Q: The target is a DUF2513 domain-containing protein from Methanomicrobiaceae, and the binder is a 77-residue minibinder.

Target sequence: MKRDMELVRQILLQIESSTGDDFANIQIENYSPEEIAYHVYLLKDAGLIEAEISYSMDSVKPEDYVIFRMTWAGHDFLDASRDEGLWKKAMGIIGEQVKSAPFDVIKTILVKMIELQLCQAIM

Starting binder sequence: HSEREEKREERERLLKALANTERQIEKEKEAIAKAEKKLKADGFKDKNLIAKYNDAKEVREIKKVLKKYIEAELAAL

Predicted complex (target, then binder):
């Protein structure tokens, strides 16, 4: 199953907007429960969230999850990706590298774009 | 065998990505130089050209970050 960075962003936005307890049933339009569970696993594995992952008895695939919170790194990534226009521009420039690029590289790019826009405003 | 084939396919993918990234860096470098020349001649007054100039600089810098990542991945193979 391939990584989808828009799904990553949408999951983090939903965690941030939560007013309740732990998350166990995220629903996002146009994404299957399987895709969502896989991306929750990726976010946990990358250290962006704290979560417990459940696997089926026959499968190595994430089947279910409970999300406890976003980490500091998760908040930093979301803050860098918060502006939708900047995010879409960044994803367009990155292109196919988004599929394999680590979260650190993508965050670095987002931060660089923010810095460049500040420099352009000060010129 | 399967592991060697995976590494060869990944190397080919990364080399292609590197070539594309380098080509785009050069494209933006040329666009920046052209825009800068025109902007210096008009005293940096053309707002549309300023926007294109800044966009090209942004794309170039981002592609440089991607280039470094791709180079690091190739070195790790």
């Amino acid at each position: 199953m391939k990584r989808d960075m828009e799904l990553v962003r949408q999951i983090l936005l939903q965690i941030e907007s939560s007013t309740g307890d732990d998350f166990a049933n995220i629903q996002i339009e146009n994404y299957s429960p399987e895709e969502i569970a896989y991306h929750v696993y990726l976010l946990k594995d990358a250290g962006l969230i704290e979560a417990e992952i459940s696997y089926s008895m026959d499968s190595v695939k994430p089947e279910d999850y409970v999300i406890f919170r976003m980490t500091w790194a998760g908040h930093d990534f979301l803050d860098a990706s918060r502006d939708e226009g900047l995010w879409k521009k960044a994803m367009g420039i990155i292109g196919e590298q988004v599929k394999s690029a680590p979260f650190d590289v993508i965050k670095t790019i987002l931060v660089k774009m923010i810095e460049l826009q500040l420099c352009q405003a000060i010129m | 065998h399967s592991e060697r084939e995976e590494k060869r396919e990944e190397r080919e993918r990364l080399l292609k990505a590197l070539a594309n990234t380098e080509r785009q860096i050069e494209k933006e470098k040329e666009a920046i130089a052209k825009a800068e020349k025109k902007l210096k001649a008009d005293g940096f007054k053309d707002k549309n050209l300023i926007a294109k100039y800044n966009d090209a600089k942004e794309v170039r810098e981002i592609k440089k970050v991607l280039k470094k990542y791709i180079e690091a991945e190739l070195a790790a193979l």

Where do they meet?

A: The site is a largely helical surface where the target's hydrophobic Ile93, Ile94, Val105, Ile109, Met113 and Leu116 are joined by its polar Lys89 and Gln120 and a loop spanning Gln97 to Pro102. The binder covers it with helix 2, from Asn54 to Tyr69. All structures and binding effects here are computed, and would take experiments to confirm.

Q: Do the binder edits N54L and D55E weaken or strengthen its grip?

A: They weaken the predicted grip. Leu54 still rests against the target's Gln120 but lacks Asn54's backbone hydrogen bond to it. Asp55 forms a salt bridge with the target's Lys89, which the longer Glu55 only grazes. Either loss could matter, and the starting design remains the running best.

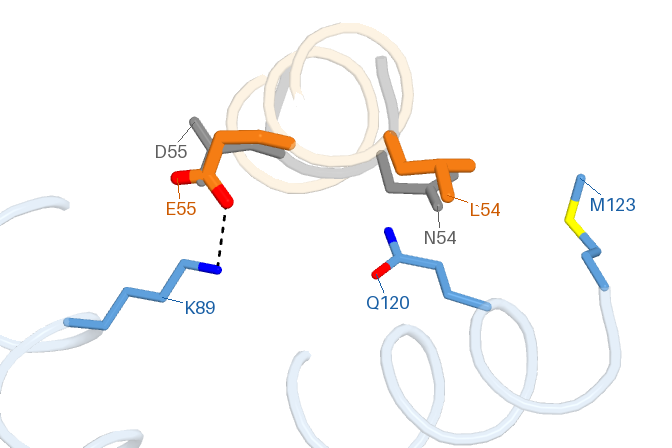
N54L and D55E beside target Lys89 and Gln120, with old side chains gray, new ones orange and target residues blue. Throughout, dashed lines are the polar contacts of just the one model drawn; the discussion ignores those that don't recur across predictions.

Q: Would K63I with L66D count as affinity maturation?

A: No, predicted affinity erodes sharply. Lys63 lies against the target's Ile93 and hydrogen-bonds to its backbone, while Leu66 nestles among the target's Ile94, Gln97 and Ile109. The variant cannot be placed reliably. Burying a carboxylate and removing a hydrogen-bond donor are both plausible costs.

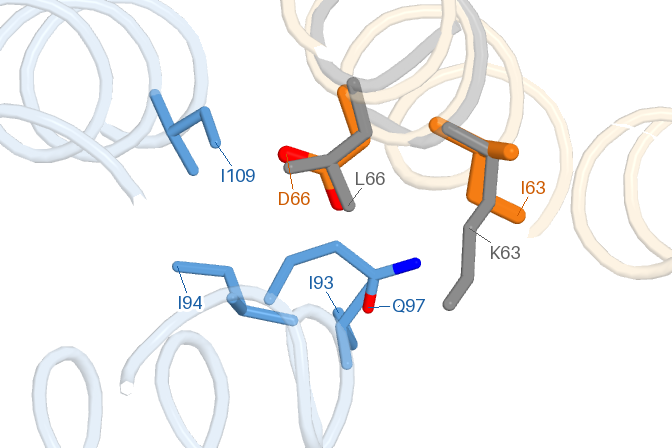
L66D and K63I laid onto the earlier design's pose, near target Ile93, Ile94, Gln97 and Ile109.

Q: Is binding lost with T21V and L66Y?

A: Yes, predicted binding declines. Binder position 21, on helix 1, has no lasting contact either way. Tyr66 keeps the target's Gln97 but loses its Ile94 and Ile109, suggesting that the large ring fits this hydrophobic spot less well than leucine.

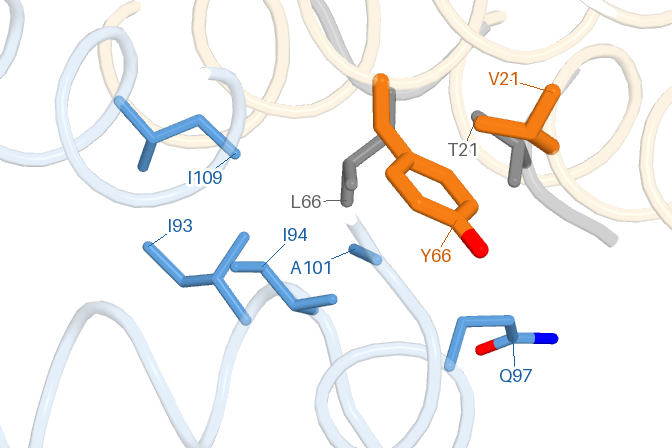
L66Y and T21V with target Ile94, Gln97 and Ile109.

Q: In the model, do E30A, E58M and R60K tighten or loosen the complex?

A: They tighten the modelled complex, and all three pass into the running best. Met58 gives up Glu58's salt bridge to the target's Lys89 but lies against that lysine and the target's Met113 and Leu116. A flexible, nonpolar chain may suit those neighbours better. Binder positions 30 and 60 make no steady contact before or after, though their share cannot be separated out.

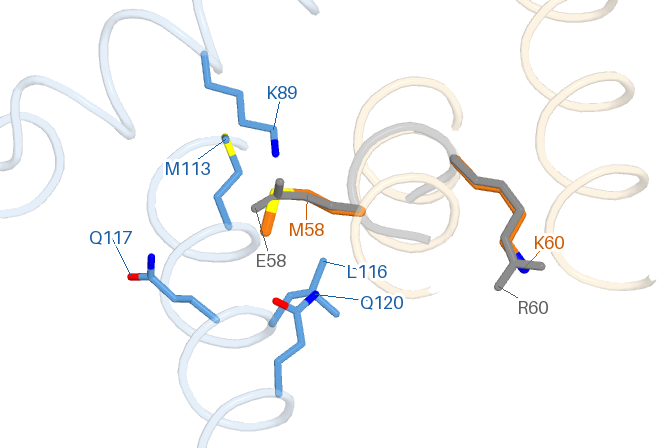
E58M and R60K with target Lys89, Met113 and Leu116.

Q: Are K63R, L66R and Y69R expected to enhance or reduce affinity?

A: They are expected to reduce it greatly. In the running best, Lys63 holds the target's Ile93, Leu66 meets its Ile94, Val98 and Ile109, and Tyr69 covers its Ala101, Pro102 and Val105. No dependable arrangement emerges with the arginines, probably because so much charge suits this nonpolar surface poorly.

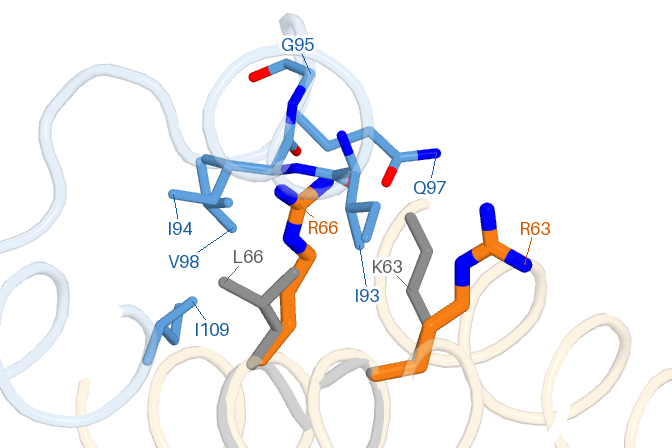
L66R and K63R laid onto the earlier design's pose, near target Ile93, Ile94, Val98 and Ile109.

Q: Do M58I, I62L and K63L strengthen the grip or weaken it?

A: They weaken it greatly in the prediction. Ile58 keeps the target's Leu116 but trades its Lys89 and Met113 for Gln120. Leu62 retains Ile62's partners, while Leu63 loses the hydrogen bond and only brushes the target's Ile93. The binder's Thr21 and Leu66 engage the target's Gln97, but Leu66 leaves its Ile94 and Ile109, so the helix may be seated less well.

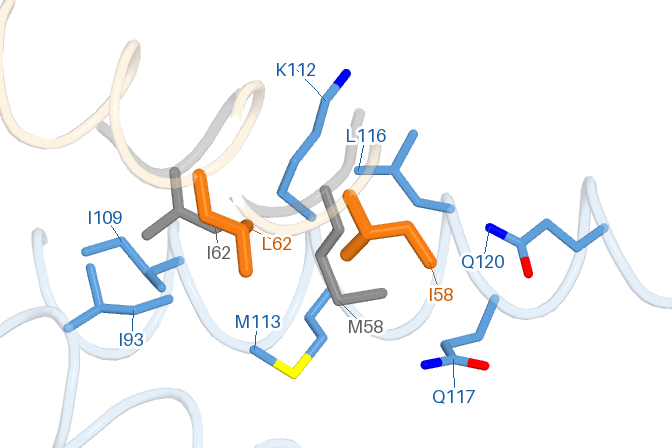
I62L and M58I among target Ile93, Ile109, Met113, Leu116 and Gln120.

Q: Would M58L with Y69F mature affinity?

A: No, computed affinity erodes severely. Leu58 still meets the target's Lys89, Met113 and Leu116, and Phe69 still covers its Ala101, Pro102 and Val105. Methionine's flexibility or tyrosine's hydroxyl could matter, but the contacts do not explain the drop.

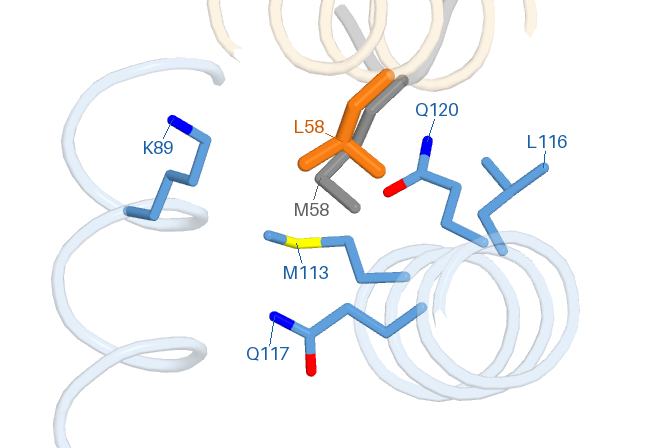
M58L beside target Lys89, Met113 and Leu116.

Q: Is binding lost with N20K, I62V and I70W?

A: No, it is predicted to be roughly preserved, and the running best stands. Lys20 drops Asn20's faint contact with the target's Gln97. Val62 keeps the target's Ile93, Ile109 and Met113 but not Lys112, and position 70 moves from the target's Val98 to Gln97. The binder's Val65 gains the target's Thr108 while Leu66 loses its Val98, so these shifts may balance.

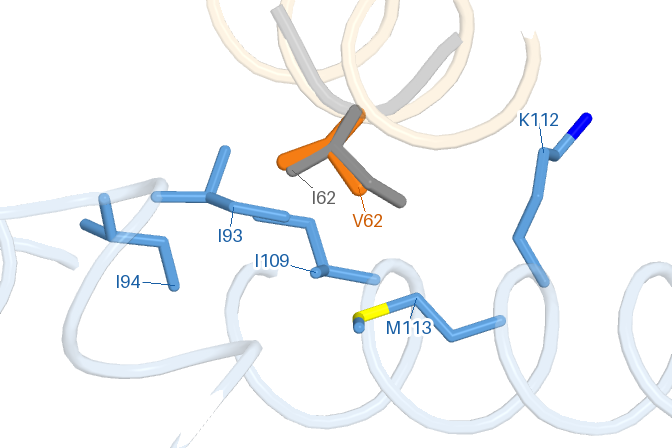
I62V among target Ile93, Ile109, Lys112 and Met113.

Q: Do T21V and L66V tighten or loosen the modelled complex?

A: They loosen it markedly in the model. Val21 loses Thr21's slight touch on the target's Gln97. Val66 reaches the target's Val98 but not its Ile94 or Ile109. Valine is nonpolar but shorter than leucine, which suggests that hydrophobicity alone is insufficient here.

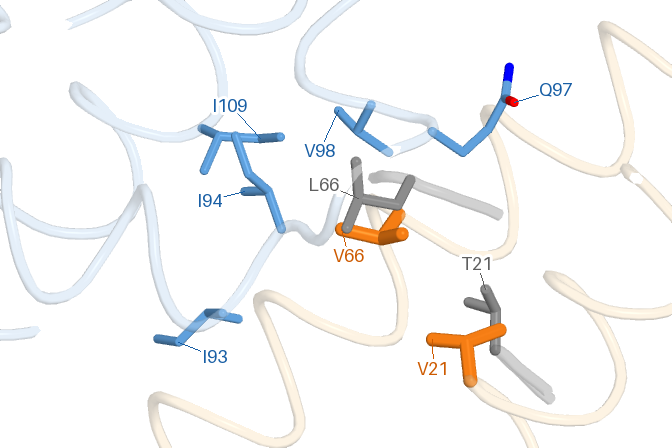
L66V and T21V with target Ile94, Gln97, Val98 and Ile109.

Q: Should M58I with I62V enhance affinity or reduce it?

A: It is expected to do neither, so the pair is not kept. Ile58 exchanges the target's Lys89 for Gln120 while holding its Met113 and Leu116. Val62 lets go of the target's Lys112 alone. The hydrophobic partners all remain, which may explain the tolerance.

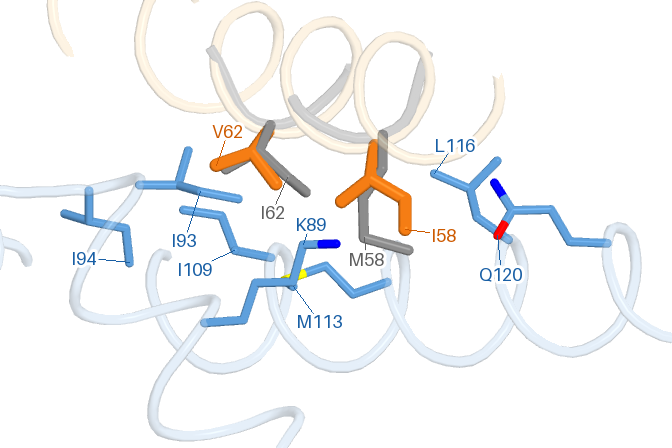
M58I and I62V with target Lys89, Ile93, Ile109, Met113, Leu116 and Gln120.

Q: What do D55Q, I62Q and Y69F do to the grip?

A: They greatly weaken the predicted grip. The variant has no trustworthy placement, so its contacts are unknown. The edits remove the charge that pairs with the target's Lys89, put a polar amide where Ile62 meets the target's Ile93, Ile109 and Met113, and strip the hydroxyl from the binder's Tyr69. Any of these could contribute.

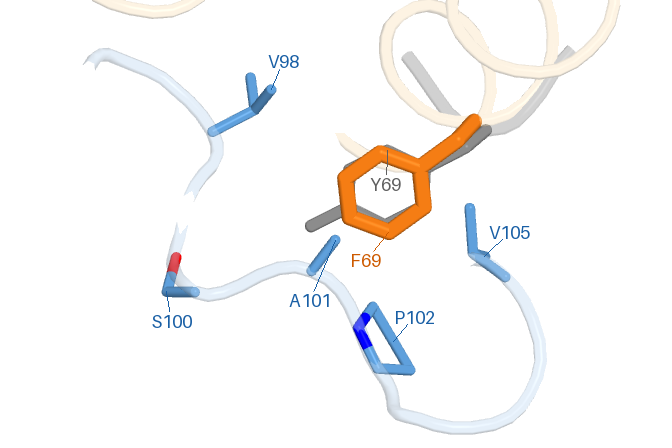
Y69F near target Ser100, Ala101, Pro102 and Val105.

Q: Would V65D with Y69F be affinity-maturing?

A: No, predicted affinity falls steeply. Val65 sits against the target's Ile109, whereas Asp65 forms a salt bridge with its Lys112. Phe69 keeps tyrosine's partners, and the binder's Glu61 loses the target's Leu116. The new ion pair may not repay the lost nonpolar contact, though Y69F could also be responsible.

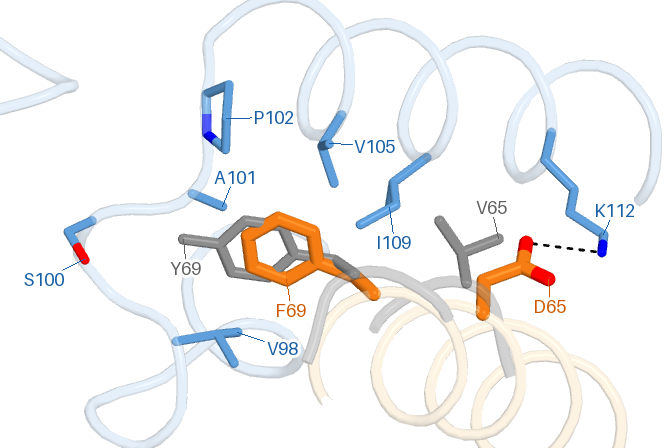
Y69F and V65D with target Pro102, Val105, Ile109 and Lys112.

Q: Is binding lost with N54G, D55M and I62T?

A: Yes, computed binding declines. Gly54 loses the hydrogen bond to the target's Gln120, although the binder's Ile50 gains one. Met55 touches the target's Ile93 instead of pairing with its Lys89, which the binder's Met58 also leaves. Thr62 keeps the target's Ile93 and Ile109 but loses Lys112 and Met113. The gains, including Val65 reaching the target's Thr108, seem too small to compensate.

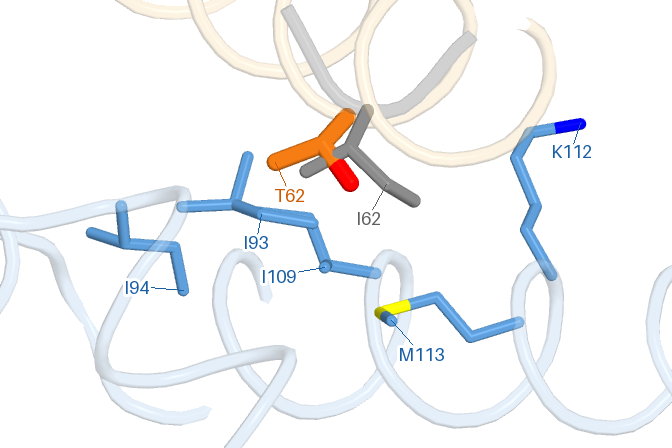
I62T among target Ile93, Ile109, Lys112 and Met113.

Q: In the model, do K63Q, L66N and Y69I tighten or loosen the complex?

A: The modelled complex loosens greatly, with no well-defined binding arrangement. Asn66 brings a polar group where leucine meets the target's Ile94, Val98 and Ile109. The lysine bonded to the target's Ile93 and the ring over its Pro102 also go, so this end of the helix plausibly loses its footing.

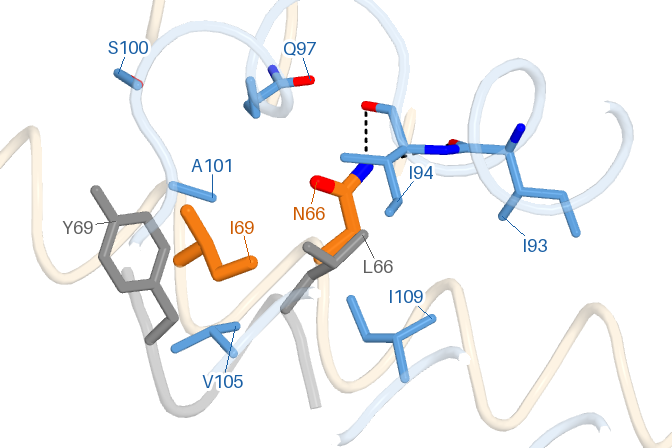
Y69I and L66N with target Ile94, Ala101, Val105 and Ile109.

Q: Are N54Q and V59G expected to be enhancing or reducing?

A: Neither, as predicted affinity holds about level, and the running best stays. Gln54 preserves the backbone hydrogen bond to the target's Gln120. Gly59 hardly reaches the target's Ile93, which Val59 rests on. The binder's Lys63 loses its hydrogen bond and Ile62 leaves the target's Lys112. Perhaps in compensation, Thr21 bonds to the target's Gln97, and Leu66 trades the target's Val98 for Ile93 and Gln97.

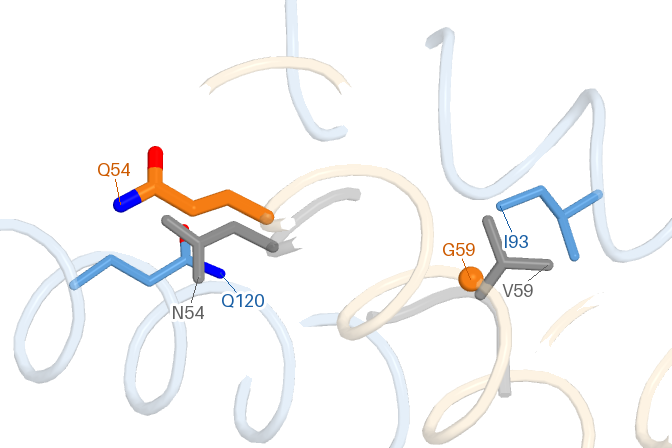
N54Q and V59G beside target Ile93 and Gln120.

Q: Do I62V and V65I weaken or strengthen the grip?

A: They strengthen the predicted grip, and both join the running best. Val62 releases the target's Lys112 but keeps its Ile93, Ile109 and Met113. Where Val65 meets only the target's Ile109, the larger Ile65 also reaches its Thr108 and Lys112. Sitting a helical turn apart, the new pair may cover this surface more fully.

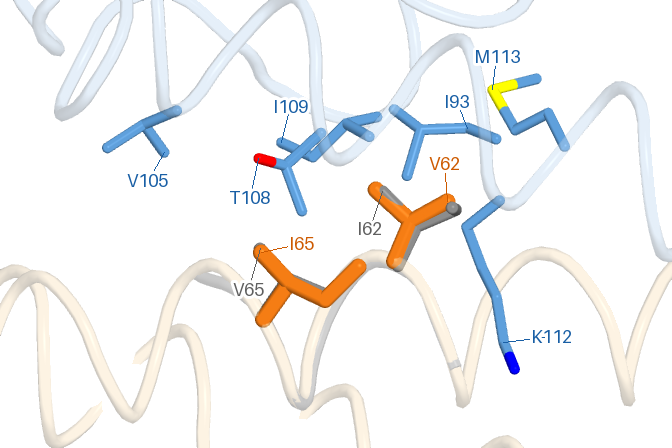
I62V and V65I against target Ile93, Thr108, Ile109, Lys112 and Met113.

Q: Would N54E with V62L mature affinity?

A: No, predicted affinity erodes. Glu54 loses the hydrogen bond to the target's Gln120 and only skims it. Leu62 regains the target's Lys112, but the binder's Leu66 leaves the target's Ile109, Ile70 leaves its Val98, and contacts around its Gln97 rearrange. Leucine's shape might shift the helix, though neither edit is isolated.

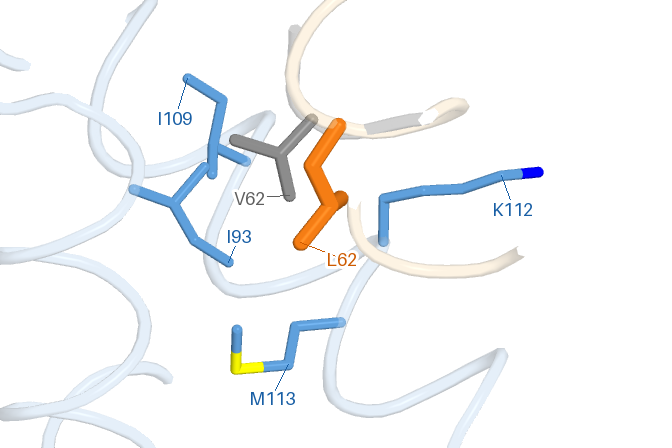
V62L among target Ile93, Ile109, Lys112 and Met113.

Q: Is binding lost with E12K, R13Y and K57Q?

A: No, modelled binding is about the same, and the edits are not carried forward. On helix 1, position 12 has no steady contact either way, while Tyr13 lacks Arg13's hydrogen bond to the backbone of the target's Gln97. The binder's Asn20 also loses its bond to that glutamine, and Gln57 newly grazes the target's Gln120. These peripheral bonds appear to add little.

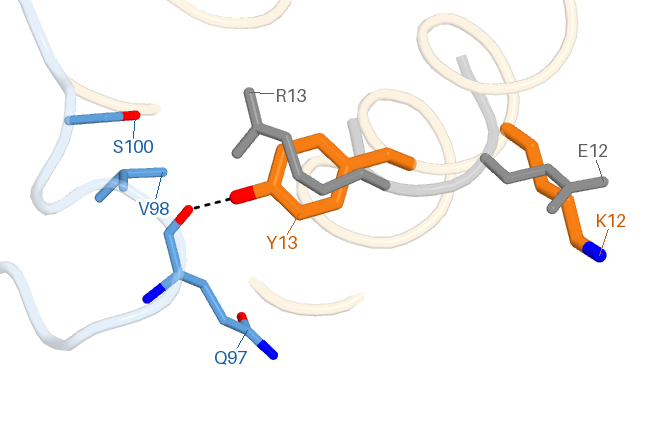
R13Y and E12K with target Gln97, Val98 and Ser100.

Q: Do K63E and Y69I tighten or loosen the modelled complex?

A: They loosen it substantially in the model. Glu63 cannot donate lysine's hydrogen bond and only brushes the target's Ile93 and Gln97. Ile69 keeps the target's Val105 but loses its Ala101 and Pro102, perhaps for lack of a broad ring. The binder's Asn20 and Ile65 also lose the target's Gln97 and Thr108, respectively.

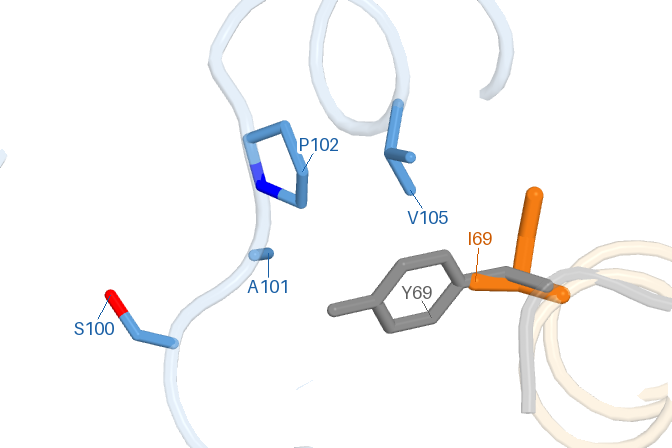
Y69I beside target Ala101, Pro102 and Val105.

Q: Which design is best overall?

A: The one carrying E30A, E58M, R60K, I62V and V65I. It is predicted to bind far better than the start, with a confidently modelled interface.

Final binder sequence: HSEREEKREERERLLKALANTERQIEKEKAAIAKAEKKLKADGFKDKNLIAKYNDAKMVKEVKKILKKYIEAELAAL

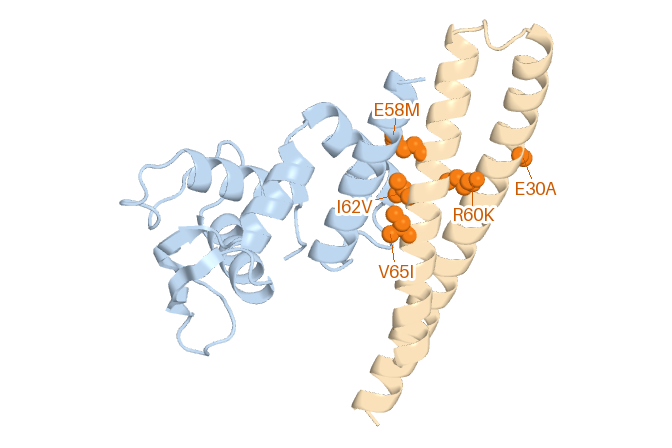
The whole final complex, with the target pale blue, the binder pale orange and side chains that differ from the start as orange spheres.

Q: What does this target want from a binder?

A: The predictions favor a closely fitted nonpolar stripe along binder helix 2. That means methionine at 58 against the target's Met113 and Leu116, valine or isoleucine at 62 between its Ile93 and Ile109, and isoleucine at 65, paired with Val62, reaching its Thr108 and Lys112. Farther along, they favor leucine at 66 against the target's Ile94, Val98 and Ile109, and tyrosine at 69 over its Ala101, Pro102 and Val105.

Around that stripe, they favor the binder's Asp55 paired with the target's Lys89, Lys63 beside the backbone of its Ile93, and an amide side chain at 54 near its Gln120. The helix 1 contacts look more dispensable.

They disfavor charged or polar replacements at binder positions 62, 65 and 66, and leucine at 62. Every variant replacing Lys63, Leu66 or Tyr69 fares worse, even with a substitute as similar as phenylalanine for tyrosine. Because the edits come in groups, each of these preferences remains an inference.